The target is a thioesterase from Arenimonas, possibly a single domain of the full protein.

Target sequence: MNPIFSHRLEVRWREMDALGHVNNAQYLSYVEETRVQWFNAAQTDWQAQASAPIVAAIHVDFRRPIHWPESIAVHLYADKRGGRSATIGHRIVSAGDPDIVYAEGYTVLVWVGRDGKTVELPDYIAGLFG

Starting binder: GDDDESPNSLRLEYSLTDDDGDEYRVVARAYLQDDGSWEFEIEAERADGSPPDEAARQALVAQAEEMLRFVLGFPDFSFLR

Co-folded model of the target and the binder:
């Protein structure tokens, strides 16, 4: 399966914990950043849209510790959808060697309108799932 | 599928291995309350399904609560929450 979006990040020294590797919560920040970059690339006025995605669930398989220095690539995948939700797979790998997998899993996004009620997926999202 | 997930709740699922090599599975949930606060529910078990000892359970719960607060603090369309 080909990713719908990919983003490269440089691991920062400050992201290391006292044990010499990246804190587990920081993996979720890398995925979040990639998702925001994806929305920005996919829709020029995404912040002005009538509906917005809300994170409803995250699953993470932590496969390997990340150490500084490191350059990573985060890949997003259109795993599946409902009428009002999308499940976006994620994979964090070494940018220098994509066979080195640091984490993988998925994020479930639910679209809501300004009144806080769920709404149908926008067309640019729905179209990613065939 | 269709919308088993709610914008008024958050579920985190993950596995981790501690420094002693013990493996755990964690499911952490947050539920938005009527007053705007979040209530947390944390379930943690060893990889074989048995319960962690009390010290390990407390550490896993504390970490899970920290992870929930981290995700709930993500910048997003917070005006819609």
């Amino acid at each position: 399966m080909n990713p719908i979006f990919s983003h490269r990040l440089e691991v920062r020294w400050r992201e290391m914990d006292a044990l010499g590797h990246v804190n587990n919560a920081q993996y979720l920040s890398y995925v979040e950043e990639t998702r925001v970059q994806w929305f920005n690339a996919a829709q020029t006025d995404w912040q002005a849209q009538a509906s917005a995605p809300i994170v409803a669930a995250i699953h993470v398989d932590f496969r390997r510790p990340i150490h500084w220095p490191e350059s990573i690539a985060v890949h997003l995948y259109a795993d599946k959808r409902g009428g009002r939700s999308a499940t976006i797979g994620h994979r964090i790998v070494s940018a220098g060697d994509p066979d080195i997998v640091y984490a993988e899993g998925y994020t479930v996004l639910v679209w809501v309108g300004r009144d806080g009620k769920t709404v149908e997926l926008p067309d640019y999202i729905a179209g990613l799932f065939g | 599928g269709d919308d088993d997930e709610s914008p008024n709740s958050l579920r985190l699922e993950y596995s981790l291995t501690d420094d002693d090599g013990d493996e755990y599975r964690v499911v952490a949930r947050a539920y938005l309350q009527d007053d705007g606060s979040w209530e947390f529910e944390i379930e943690a078990e060893r990889a074989d399904g048995s319960p962690p000892d009390e010290a390990a359970r407390q550490a896993l719960v504390a970490q899970a609560e920290e992870m929930l607060r981290f995700v709930l603090g993500f910048p997003d369309f917070s005006f819609l929450r």

All structures here are models, and every effect on binding is a computed estimate that has not been tested experimentally.

The first candidate is E5Q, in a binder loop where Glu5 only grazes the target's Ala56 and Val110. The binder's predicted hold on the target is unchanged. Gln5 brushes the target's Thr118 instead, and binder Leu80 loses contact with target Val112. The charge on such a loosely engaged residue probably matters little.

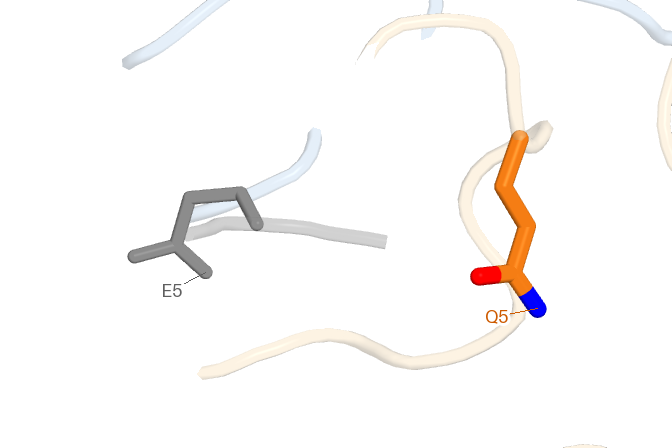
E5Q with the old binder laid onto the new pose, old side chain gray and new one orange, and no target residue (blue in these close-ups) near enough to draw. Here and below, any dashes link polar atoms that lie close in one sampled model; a bond that most other predictions lack is treated as absent in the text.

P75N replaces a proline in the binder's helix that makes slight contact with the target's Glu32. Predicted affinity improves on the parent sequence. Asn75 packs against the target's Ile54 and Val55 and hydrogen-bonds to the Val55 backbone. Binder Phe74 also reaches Val55, while binder Phe79 leaves target Arg114. The gain plausibly comes from an amide that can pair with the exposed backbone of a target strand, as proline's ring cannot, though removing proline may also relax the helix. P75N joins the parent sequence.

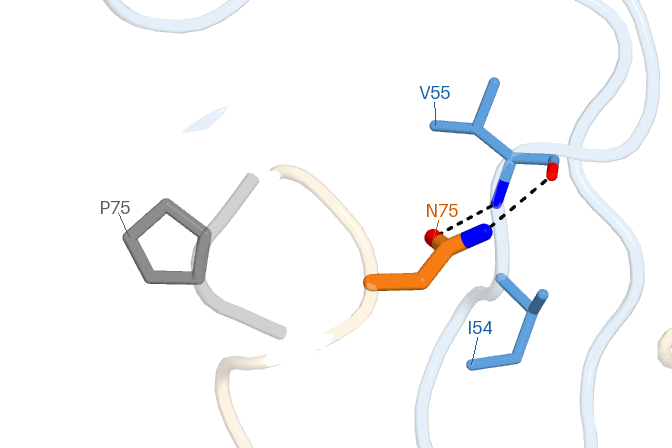
P75N beside target Ile54 and Val55, with the old binder laid onto the new pose.

F79R changes a helix residue that now rests against the target's Gln47 and Ala52. By the model's reckoning, this variant binds about as well as the parent sequence. Arg79 finds no lasting partner, and binder Glu5 slips off target Val108. The phenylalanine's packing seems dispensable, but the edit is not kept.

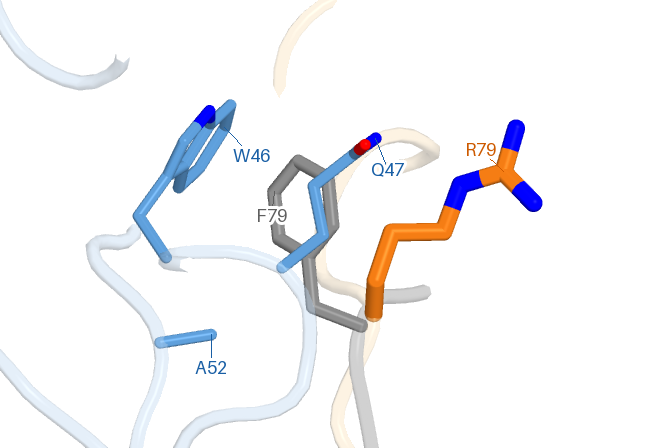
F79R with target Trp46, Gln47 and Ala52.

E5T returns to the binder's Glu5, which in the current parent sequence lies against the target's Ala56 and Val108. The modeled grip stays about the same. The shorter Thr5 skims target Ala56, Val110 and Thr118, and binder Leu80 loses target Arg114, apparently at little cost.

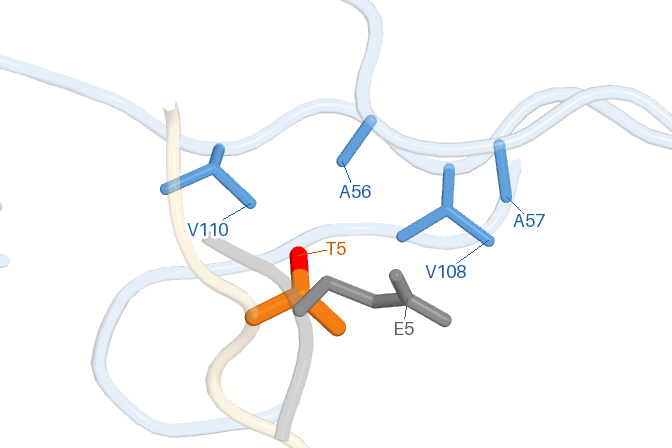
E5T with target Ala56, Ala57, Val108 and Val110.

E5D shortens the same glutamate, keeping its charge next to the target's Ala56 and Val108. Predicted affinity shows no real departure from the parent sequence. Asp5 lightly touches those residues and target Val110, and binder Leu80 again loses target Arg114. With glutamine, threonine and aspartate all tolerated, this position looks peripheral, and Glu5 stays.

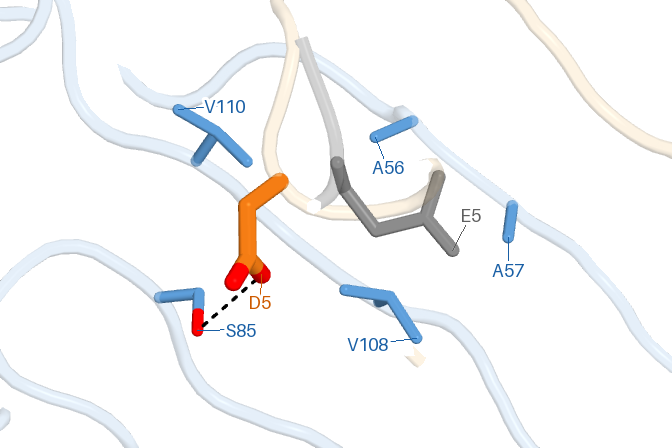
D5, the product of E5D, with target Ala56, Ala57, Ser85, Val108 and Val110.

D3E lengthens an acidic loop residue that has no consistent target contact in the parent sequence. The model rates the variant an equally good binder. Glu3 just reaches the target's Arg84, while binder Leu80 comes away from target Arg114. Opposite charges attract, but a glancing encounter on a loop is probably worth little.

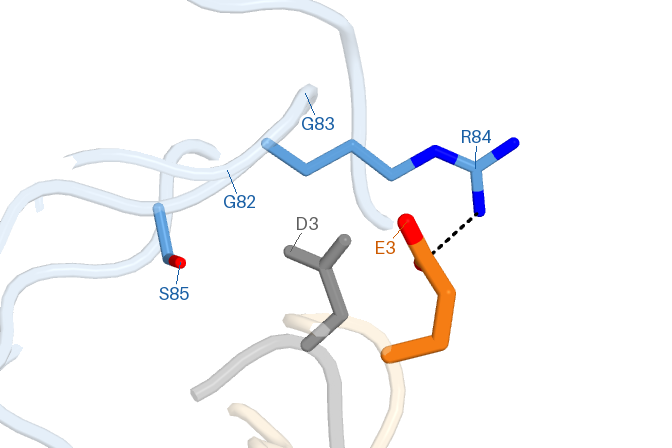
D3E with target Gly82, Gly83, Arg84 and Ser85.

R11Y sits in the binder's first strand, where Arg11 forms backbone hydrogen bonds with the target's Ala56 and Ile58 and packs against its Ala57. In this variant, the predicted hold is stronger. Tyr11 preserves all of that and adds packing against target His59, although binder Glu13 loses its hydrogen bond to that histidine and binder Glu5 leaves target Val108. An uncharged ring may cover this face of the target strand better than a flexible, charged chain. R11Y is carried forward alongside P75N.

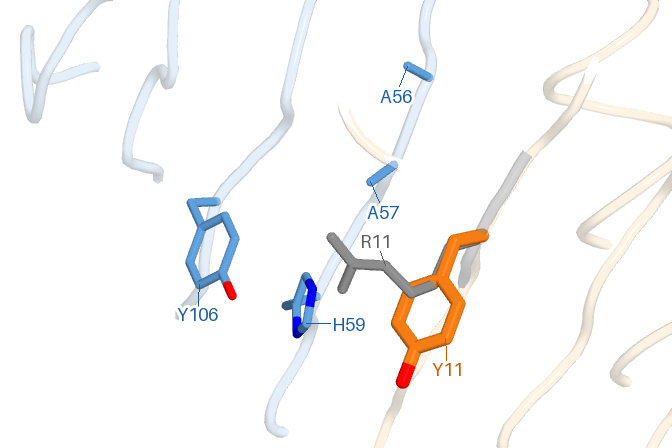
R11Y with target Ala56, Ala57, His59 and Tyr106.

F74Y adds a hydroxyl to a helix residue lying against the target's Glu32 and Val55. Computed affinity stays level with the parent sequence. Tyr74 keeps the same partners and gains no hydrogen bond, which suggests that the site accepts the hydroxyl without using it.

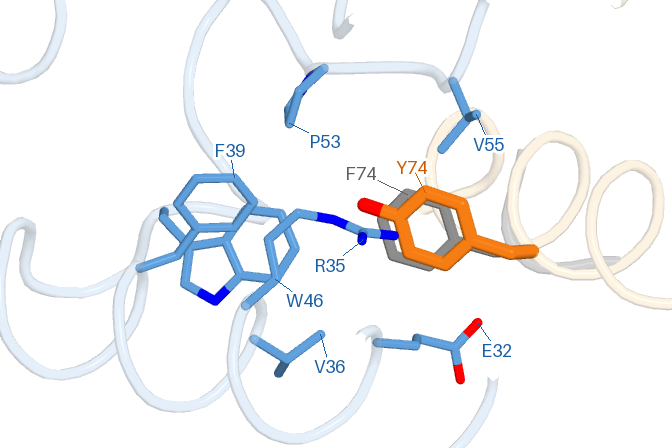
F74Y amid target Glu32, Arg35, Val36, Phe39, Trp46, Pro53 and Val55.

S15A removes a hydroxyl from the binder's strand. Ser15 hydrogen-bonds to the target's Asp61 and pairs through its backbone with target Val60 and Phe62. By the model's estimate, the variant matches the parent sequence. Ala15 gives up the Asp61 bond but keeps the backbone pairing, likely the more important interaction.

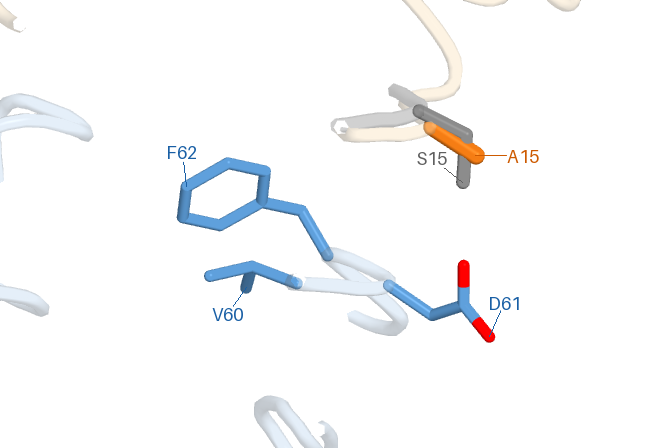
S15A with target Val60, Asp61 and Phe62.

R81L alters the binder's C-terminal residue, whose backbone hydrogen-bonds to the target's Arg114. The predicted hold is essentially unchanged. Leu81 retains that bond and leans on target Gln47, while binder Asp4 picks up target Lys117. Contacts at the chain's ends may be too mobile to add much.

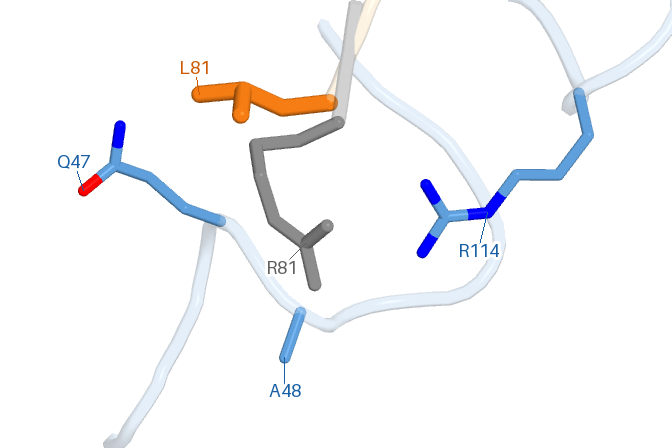
R81L with target Gln47, Ala48 and Arg114.

F77D puts an acid in place of a helix phenylalanine that only brushes the target's Gln47. Expected affinity is on a par with the parent sequence. Asp77 makes a backbone hydrogen bond to Gln47, binder Leu80 packs against that same residue, and binder Phe74 gains target Trp46. With the old ring so lightly engaged, there is probably little to lose, though the new contacts bring no evident benefit.

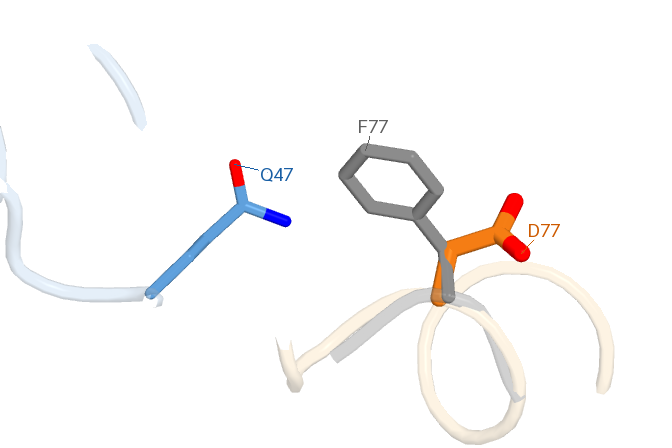
F77D beside target Gln47.

S78L replaces a helix serine that hydrogen-bonds to the backbone of the target's Pro53. The model judges this variant as good a binder as the parent sequence. Leu78 packs against target Trp46 and Pro53 instead, so hydrophobic contact may roughly repay the lost bond.

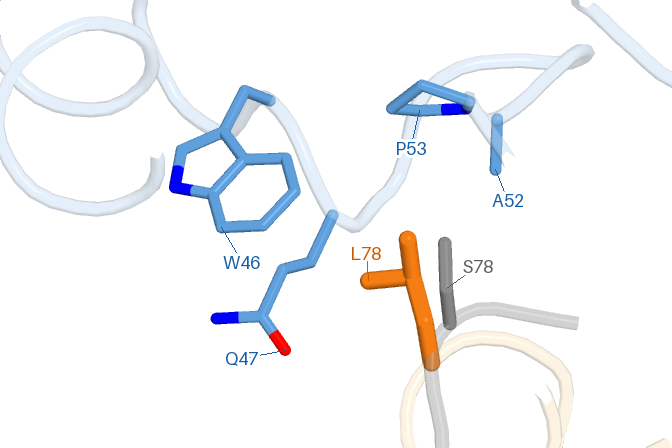
S78L with target Trp46, Gln47, Ala52 and Pro53.

Y14M changes a strand residue whose ring sits against the target's Val60 and Phe62. The binder's modeled hold remains much the same. Met14 keeps only Phe62, while binder Gln63 gains a hydrogen bond to target Asn24. A flexible hydrophobic side chain seems sufficient here, perhaps with help from that new bond.

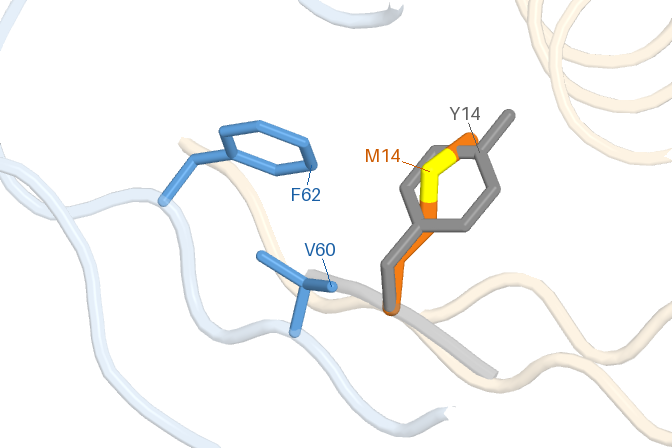
Y14M with target Val60 and Phe62.

F70V shrinks a binder helix residue that packs against Leu28, Ser29 and Glu32 on a target helix. Predicted affinity does not appreciably move. Val70 makes only faint contact with target Ala25 and Ser29, and binder Phe74 now touches Ser29 too. That neighbor may compensate in part, but the contacts do not fully explain the tolerance.

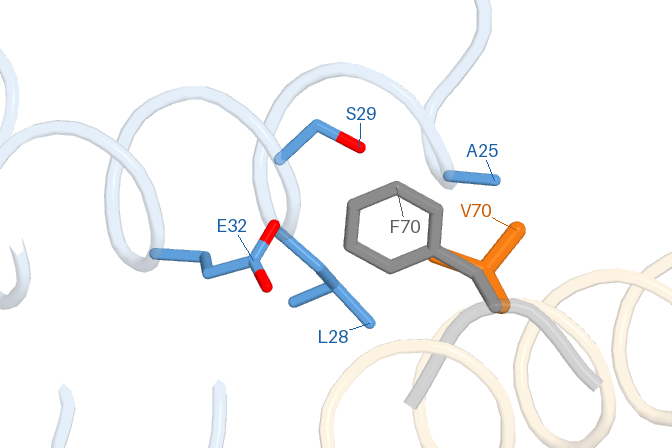
F70V with target Ala25, Leu28, Ser29 and Glu32.

L12E introduces an acid into the binder's strand, where Leu12 packs against the target's Ile58. By the model's reckoning, this variant is a far weaker binder than the parent sequence. No reliable bound arrangement emerges, so its contacts cannot be read. A likely cause is the cost of burying a charge against a hydrophobic side chain in the middle of the paired strands. Leu12 stays.

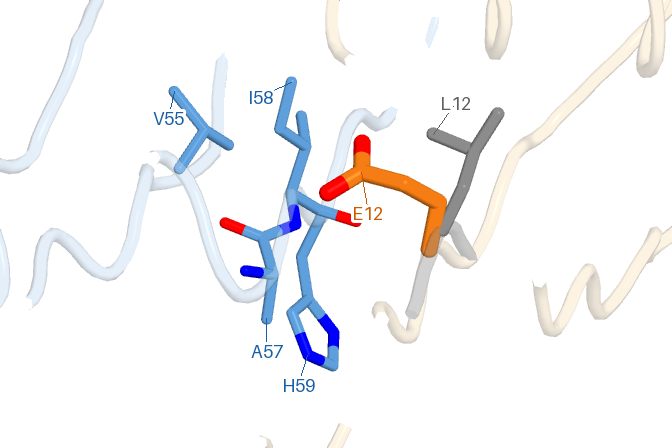
L12E with target Val55, Ala57, Ile58 and His59, the variant laid onto the earlier design's pose.

Y11H revisits the binder's Tyr11, which packs against the target's Ala57 and His59 and pairs with the backbone of Ala56 and Ile58. The predicted hold is about the same. His11 keeps the backbone bonds but loses the side-chain packing. Contact with His59 alone is therefore unlikely to explain tyrosine's earlier gain, and shedding arginine's charge or flexibility may matter more.

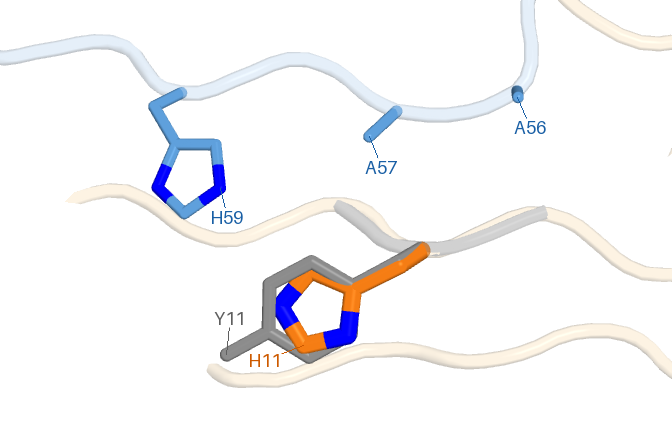
Y11H with target Ala56, Ala57 and His59.

E66L changes a binder helix residue that rests on the target's Ala25. Computed affinity is comparable to that of the parent sequence. Leu66 rests on the same alanine, suggesting that either side chain's carbon atoms can serve. Far along the chain, binder Asp3 gains packing with target Gly82 and hydrogen bonds to the backbone of Gly83 and Arg84, with no clear payoff.

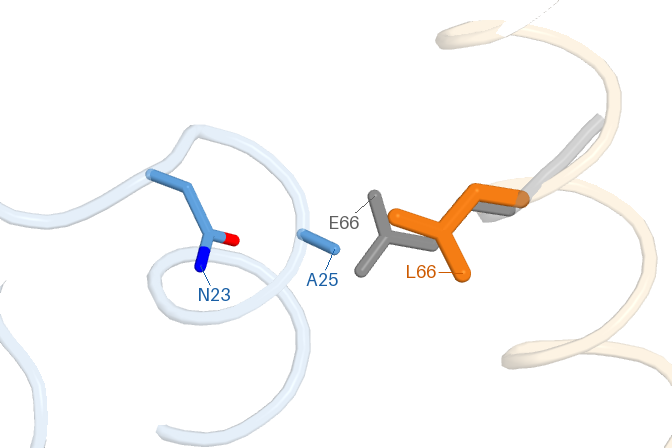
E66L with target Asn23 and Ala25.

The best design overall carries just P75N and R11Y. It is predicted to bind better than the starting binder, and its interface is modeled with confidence.

Final binder: GDDDESPNSLYLEYSLTDDDGDEYRVVARAYLQDDGSWEFEIEAERADGSPPDEAARQALVAQAEEMLRFVLGFNDFSFLR

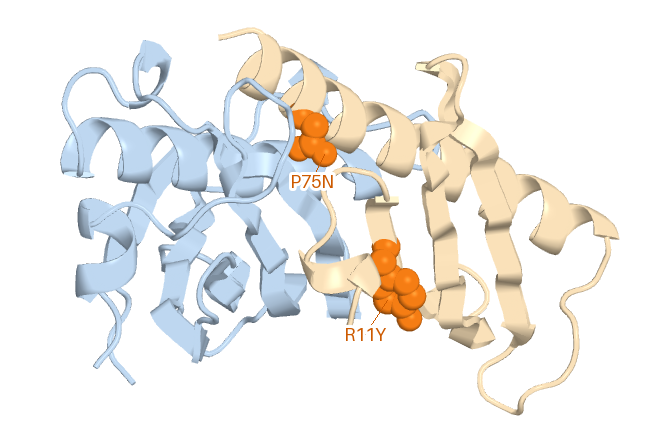
The final complex, with the target pale blue, the binder pale orange and the side chains that differ from the start as orange spheres.

For this target, the predictions favor a binder strand that pairs through positions 11, 13 and 15 with the target's backbone from Ala56 to Phe62. They favor tyrosine or histidine at binder position 11, leucine at 12 against target Ile58, and a bulky hydrophobic residue at 14 against target Phe62. The clearest thing to avoid is an acid at position 12.

In the binder's helix, the predictions favor asparagine over proline at 75, where it can bond to the backbone of target Val55. Binder Met67, Phe70, Val71 and Phe74 cover the neighboring surface, including target Leu28, Val55 and Ile58, although 70 tolerates valine, 74 tolerates tyrosine, and 67 and 71 remain untested. Edits at binder positions 3, 5, 66, 77, 78, 79 and 81 leave predicted binding about the same, so extra contacts at these margins should not be assumed to help.